Changing the side chains of a nanobody against a HicA family toxin

The target is a type II toxin-antitoxin system HicA family toxin from Bacillota.

Target sequence: MSQWEKLLQSIRNNPKSVRYDELDKVLRNTGFERKQSGKGSSHYRYVLGTDQIVVPRHGNHVKEVYVKQVIEILSQKGWI

Starting nanobody, numbered consecutively along the chain: EVQLVESGGGLVQAGGSLRLSCVASGITDELGRNAWYRQPPGNERDWVATISKDKINYADSVKGRFTVSRDNAKNTLYLQMNSLEPEDTATYYCWDHSRNIWGQGTLVTVSS

All structures and binding changes described here are computer predictions, and none is measured.

The first mutant puts aspartate in place of the nanobody's Arg33, in CDR1. Predicted affinity goes sharply down. In the parent sequence, Arg33 donates hydrogen bonds to the backbone of the target's Gly78 and Trp79 and rests against Trp79. The mutant has no reliable bound structure. Aspartate is short and negatively charged, so it probably cannot reach those backbone groups or serve as their donor.

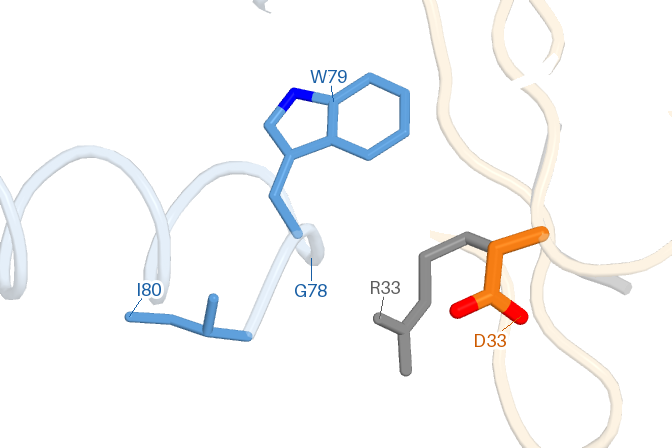
Aspartate in place of Arg33, overlaid on the parent's pose near target Gly78, Trp79 and Ile80, with the old side chain gray, the new one orange and target residues blue. Each close-up shows one of several predicted models, with close polar atoms joined by dashes; a bond that most other predictions lack is treated as absent in the text.

The second mutant has valine in place of Thr50, in the nanobody's CDR2. I'd call it a heavy loser for predicted binding. Thr50 hydrogen bonds to the backbone of target Lys77 and lies against Gly78 and Trp79, whereas the mutant cannot be placed with confidence. Valine has nearly the shape of threonine, with a methyl group replacing the hydroxyl, which suggests that the hydroxyl matters.

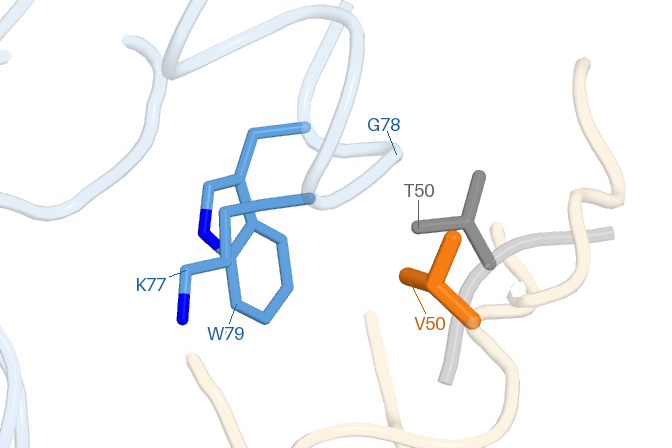
Valine in place of Thr50, beside target Lys77, Gly78 and Trp79.

With isoleucine in place of the same Thr50, the predicted affinity class is severely compromised. Again no dependable complex emerges. Isoleucine offers more hydrophobic surface than valine, but that apparently cannot substitute for the bond to the target's Lys77 backbone.

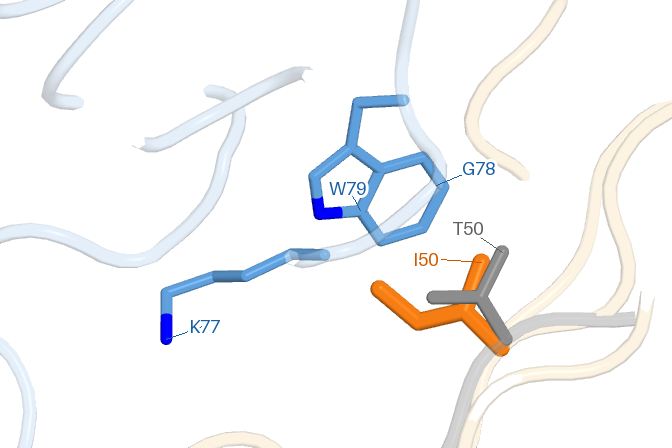
Isoleucine in place of Thr50, overlaid on the parent's pose near target Lys77, Gly78 and Trp79.

The next mutant combines methionine in place of Ala35, in CDR1, with lysines in place of Trp95 and His97, in CDR3. Computed affinity drops steeply, and the binding position becomes uncertain. All three original residues touch target Trp79. Trp95 also bonds to the backbone of target Asn29, while His97 meets target Trp4, Glu5 and Leu8. Two positive charges may suit this largely hydrophobic patch poorly, and methionine may crowd it, but their effects cannot be separated.

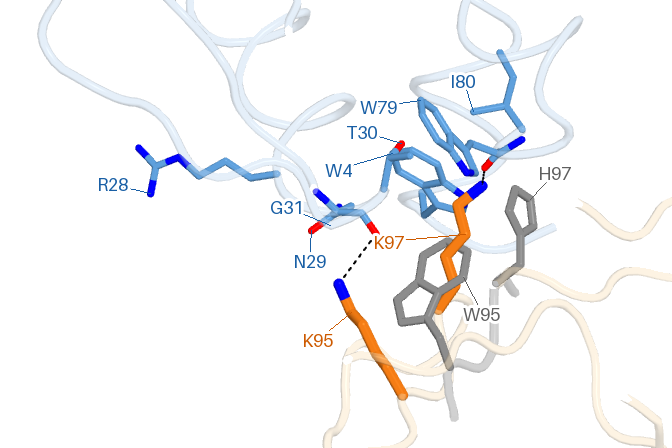
Lysines in place of Trp95 and His97, with target residues including Trp4, Asn29, Thr30 and Trp79.

Another mutant carries aspartate in place of Arg33, leucine in place of His97 and aspartate in place of Ser98. I'd call this a big loser in the prediction, which finds no convincing complex. Aspartate 33 is very costly on its own, so we learn little about the two CDR3 changes. The nanobody's Ser98 only grazes target Ser2, Trp4 and Glu5, and an acid there could be repelled by Glu5.

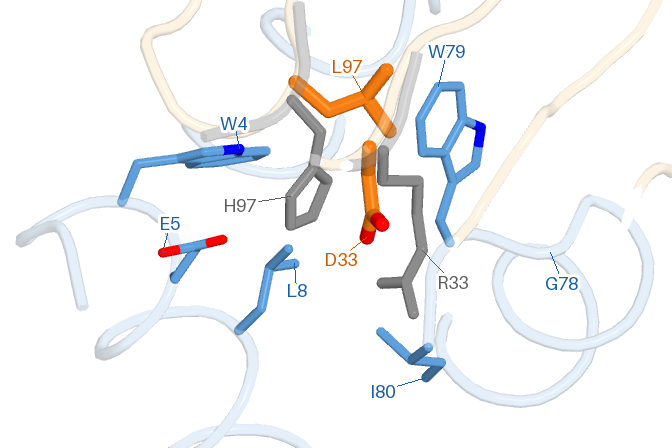
Leucine in place of His97 and aspartate in place of Arg33, overlaid on the parent's pose near target Trp4, Glu5, Leu8 and Trp79.

For glutamate in place of Asn100, in CDR3, modelled affinity is badly compromised. The nanobody's Asn100 touches and hydrogen bonds to Asn29, on a target helix, and the mutant has no trustworthy bound arrangement. The charge or the extra length could be responsible.

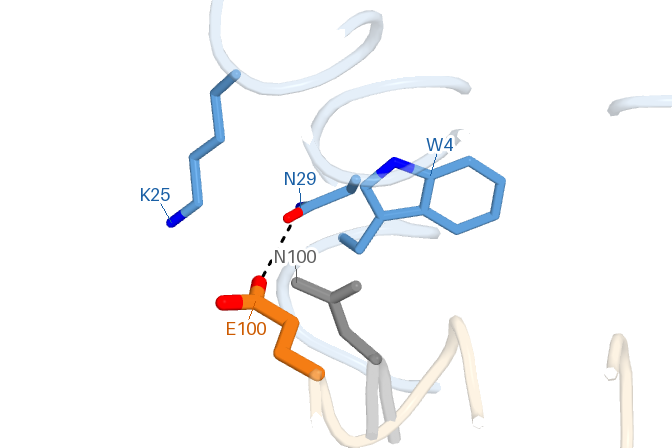
Glutamate in place of Asn100, near target Trp4, Lys25 and Asn29.

With leucine in place of Asn100, predicted affinity goes up. The hydrogen bond to target Asn29 disappears, but leucine still leans on that residue and now also reaches target Trp4. Leucine is close to asparagine in size and branching, so it plausibly fills the same space while offering the tryptophan ring a nonpolar partner. Leu100 becomes part of the parent sequence.

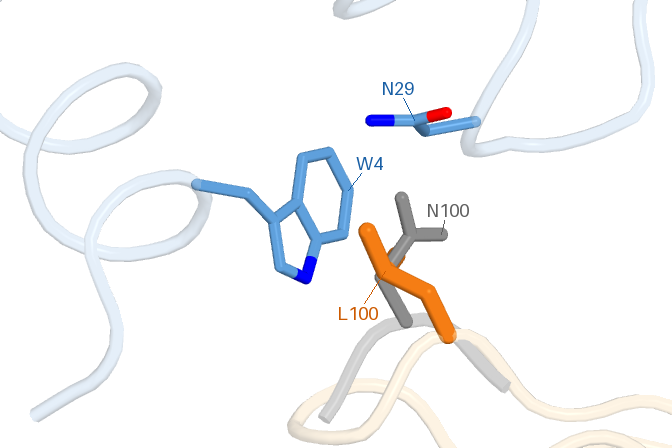
Leucine in place of Asn100, beside target Trp4 and Asn29.

The next mutant has phenylalanines in place of Asn57 and His97, and glutamate in place of Leu100. I'd call the combination a major loser for expected binding, with no settled position on the target. In the parent sequence, CDR2's Asn57 touches target Lys77 and Gly78, and His97 touches target Trp4, Leu8 and Trp79. Glutamate 100 has already fared badly alone and could account for the result, so neither phenylalanine can be judged here.

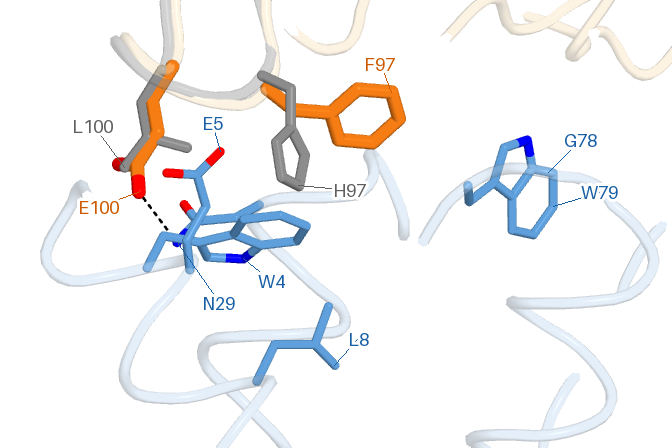
Phenylalanine in place of His97 and glutamate in place of Leu100, with target residues including Trp4, Leu8, Asn29 and Trp79.

For methionine in place of Leu100, the computed affinity class is heavily compromised. Leucine's fit against target Trp4 and Asn29 gives way to an uncertain complex. Hydrophobicity alone seems insufficient here. Methionine, like glutamate, is longer than leucine and lacks its early fork, so shape may be what counts.

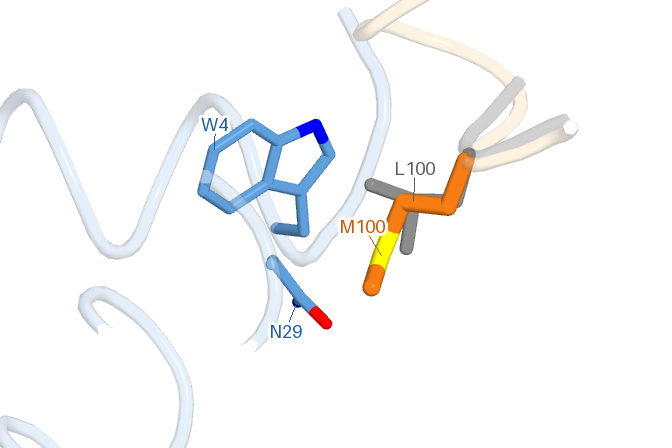
Methionine in place of Leu100, overlaid on the parent's pose near target Trp4 and Asn29.

With phenylalanine alone in place of His97, modelled affinity rises. The new residue keeps the hydrogen bond from its backbone to target Trp4 and the contacts with Trp4, Leu8 and Trp79, and it also touches Glu5. Elsewhere, the nanobody's Trp95 gains contact with target Thr30, while Arg33 loses its bond to target Gly78. A larger, less polar ring probably suits the two tryptophans and the leucine better than histidine does. Phe97 joins Leu100 in the parent sequence, and its success alone shows how a useful change can be hidden in a poor combination.

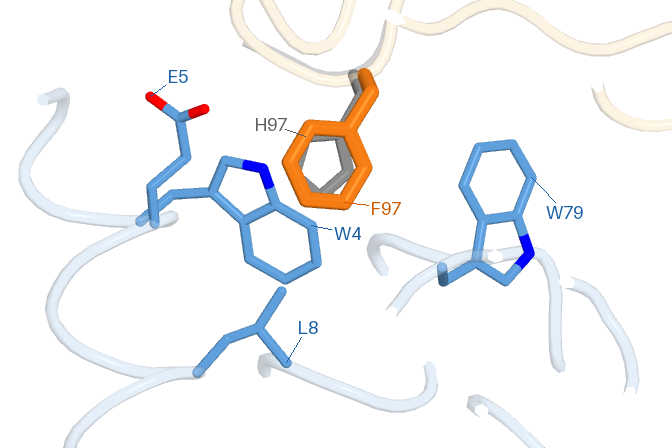
Phenylalanine in place of His97, among target Trp4, Glu5, Leu8 and Trp79.

Next comes serine in place of Arg33. I'd call it a loser for predicted binding. Arginine lies against target Trp79 and bonds to its backbone, whereas serine makes no lasting contact, presumably because it is too short. The nanobody's Lys55 picks up a contact with target Gly78, which does not make up the difference.

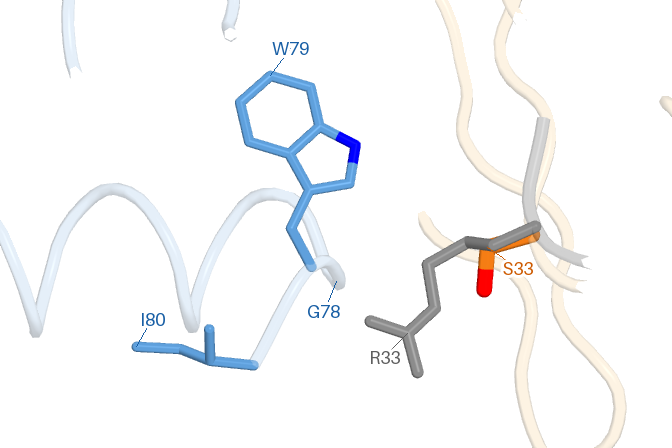
Serine in place of Arg33, near target Gly78, Trp79 and Ile80.

For threonine in place of Asn34, in CDR1, expected affinity is essentially unaltered. Both residues merely brush target Trp79, and the nanobody's Trp95 gains a contact with target Asn29 without evident benefit. A position this marginal to the interface seems to accept either small polar side chain. The parent sequence keeps Asn34.

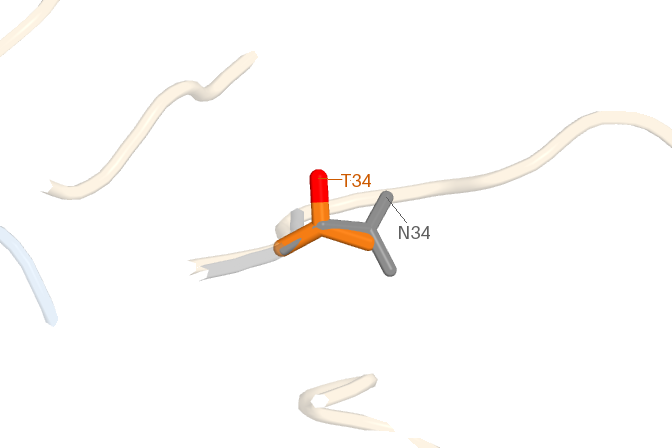
Threonine in place of Asn34, with no target residue near enough to be drawn.

The following mutant has aspartate in place of Arg33, tyrosine in place of Phe97 and glutamate in place of Leu100. Predicted affinity falls a long way, and no reliable complex forms. The changes disturb the nanobody's contacts with target Trp79, Trp4 and Asn29 all at once. Each acid is very damaging by itself, so the result says little about whether position 97 can accommodate tyrosine's hydroxyl.

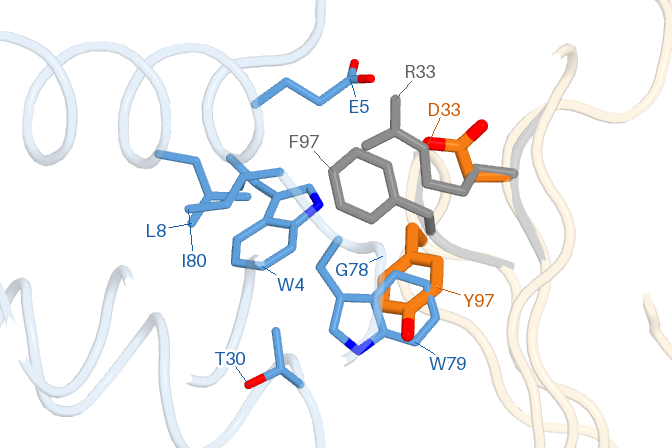
Tyrosine in place of Phe97 and aspartate in place of Arg33, overlaid on the parent's pose near target Trp4, Leu8, Gly78 and Trp79.

Then comes proline in place of Arg33. I'd call this a severe loser for modelled binding. Proline makes no stable contact with the target, and the losses spread. The nanobody's Tyr37 leaves target Trp79, its Arg45 leaves target Leu48, and its Thr50 no longer bonds to the target's Lys77 backbone. Proline restricts the backbone, so it may distort CDR1 as well as removing arginine's contacts.

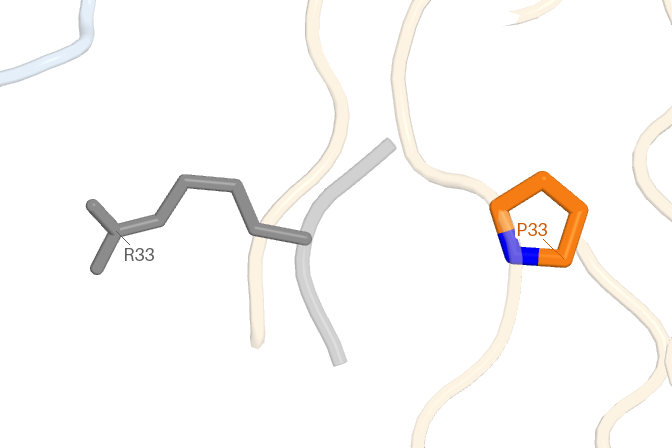
Proline in place of Arg33, with the parent nanobody overlaid on the new pose and no target residue near enough to be drawn.

Another mutant alters CDR3 with glutamine in place of Trp95, glutamate in place of Ser98 and isoleucine in place of Leu100. Its predicted affinity class is compromised. Glutamine bonds to the backbone of target Asn29 but gives up tryptophan's contacts with target Thr30 and Trp79. Serine's hydrogen bond to target Glu5 is replaced by a glutamate that touches target Ser2 and sits close to Glu5's like charge. Isoleucine retains target Asn29 but misses Trp4. Among other shifts, the nanobody's Phe97 loses its backbone bond to Trp4. Any of these could contribute, and the mutant isolates none.

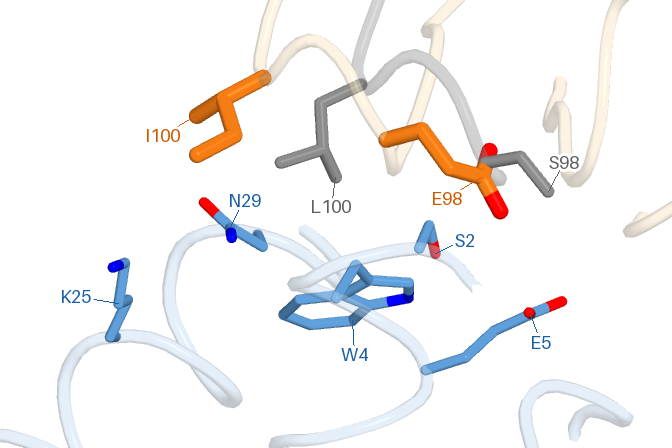
Glutamate in place of Ser98 and isoleucine in place of Leu100, with target residues including Ser2, Trp4, Glu5 and Asn29.

With threonine in place of Lys55, in CDR2, computed affinity goes far down, and the bound position is uncertain. The nanobody's Lys55 only skims target Gly78 and Ile80, so its contacts do not explain a loss this large.

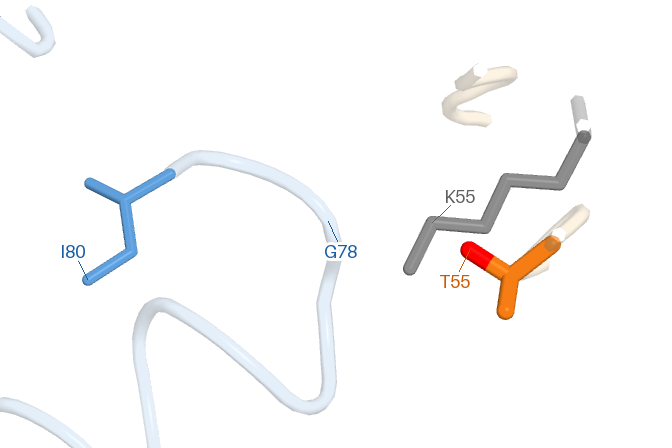
Threonine in place of Lys55, near target Gly78 and Ile80.

The next change is valine in place of Arg33. I'd call it a big loser for expected binding, with no credible complex. Valine is hydrophobic, which might seem apt beside target Trp79, but it has neither arginine's reach nor a side chain able to bond to that residue's backbone.

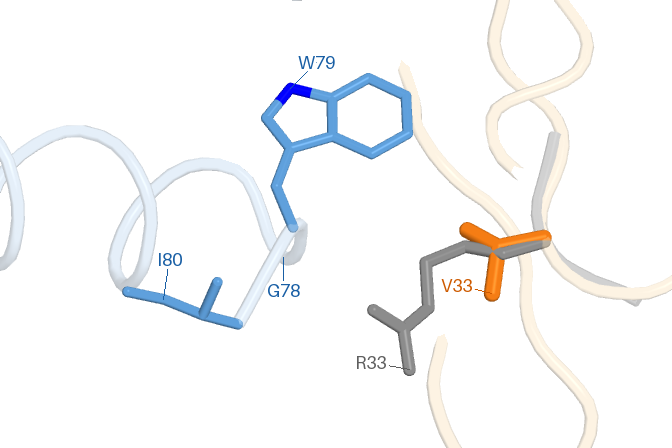
Valine in place of Arg33, overlaid on the parent's pose near target Gly78, Trp79 and Ile80.

For tyrosine in place of Arg33, predicted affinity is greatly compromised, and the placement is again unreliable. Tyrosine is large and can donate a hydrogen bond, but its rigid ring probably cannot follow arginine's flexible path to the backbone of target Trp79.

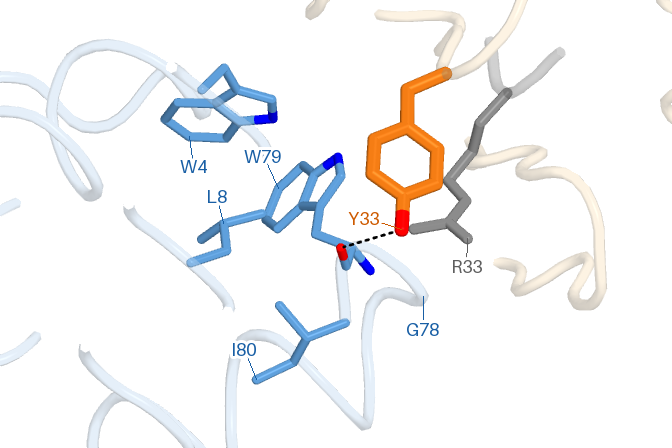
Tyrosine in place of Arg33, with target residues including Trp4, Gly78, Trp79 and Ile80.

A further mutant has threonine in place of Asn34, serine in place of Thr50 and leucine in place of Ser98. Modelled affinity goes up. Thr34 remains at the fringe of target Trp79. Ser50 keeps the bond to the target's Lys77 backbone and the contact with Trp79, though not with Gly78, consistent with a need for the hydroxyl that valine and isoleucine lack. Leu98 rests against target Glu5 where serine made a hydrogen bond. Meanwhile Arg33 stops lying against Trp79, and Phe97 loses contact with Glu5. Thr34 is neutral alone, which points toward the other two changes or the combination, but the contacts offer no clear explanation for the gain. All three enter the parent sequence.

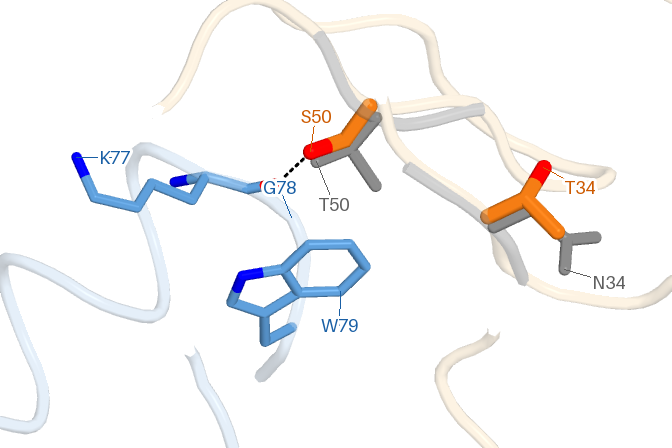
Serine in place of Thr50 and threonine in place of Asn34, with target Lys77, Gly78 and Trp79.

This mutant is the best design overall, carrying Thr34, Ser50, Phe97, Leu98 and Leu100. Its interface is modelled with confidence, and its predicted binding is far better than that of the starting nanobody.

Final sequence: EVQLVESGGGLVQAGGSLRLSCVASGITDELGRTAWYRQPPGNERDWVASISKDKINYADSVKGRFTVSRDNAKNTLYLQMNSLEPEDTATYYCWDFLRLIWGQGTLVTVSS

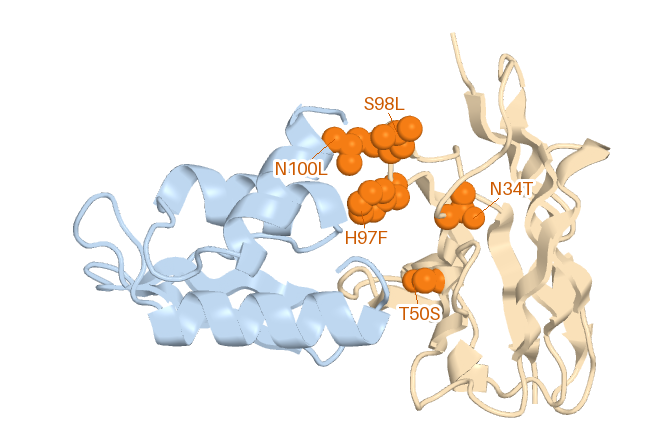
The whole final complex, with the target pale blue, the nanobody pale orange and the side chains that differ from the start shown as orange spheres.

Against this target, the predictions favor a binder that surrounds Trp79 and covers the neighboring Trp4 and Leu8 with well-fitted nonpolar side chains. The nanobody's Ala35, Ser50, Trp95 and Phe97 all meet Trp79. Position 97 does better with phenylalanine than histidine, and position 100 does best with leucine, which spans target Trp4 and Asn29. Leucine at 98 and threonine at 34 are compatible with the best result, without proven individual benefit.

The predictions also favor hydrogen bonds to the target's backbone, from arginine at 33 to Trp79 and from a small hydroxyl-bearing residue at 50 to Lys77. The framework supplies more of the interface, although no mutant tests these residues: Tyr37 bonds to the backbone of target Thr30, Glu44 forms a salt bridge with target Lys35, Arg45 pairs backbone to backbone with target Gly49, and Trp47 lies against target Leu48 and Lys77.

The changes that the predictions argue against are every tested replacement of Arg33, valine or isoleucine at 50, glutamate or methionine at 100, and threonine in place of Lys55. Replacing Trp95 or placing an acid at 98, near target Glu5, also looks unpromising, though that evidence comes only from combined changes.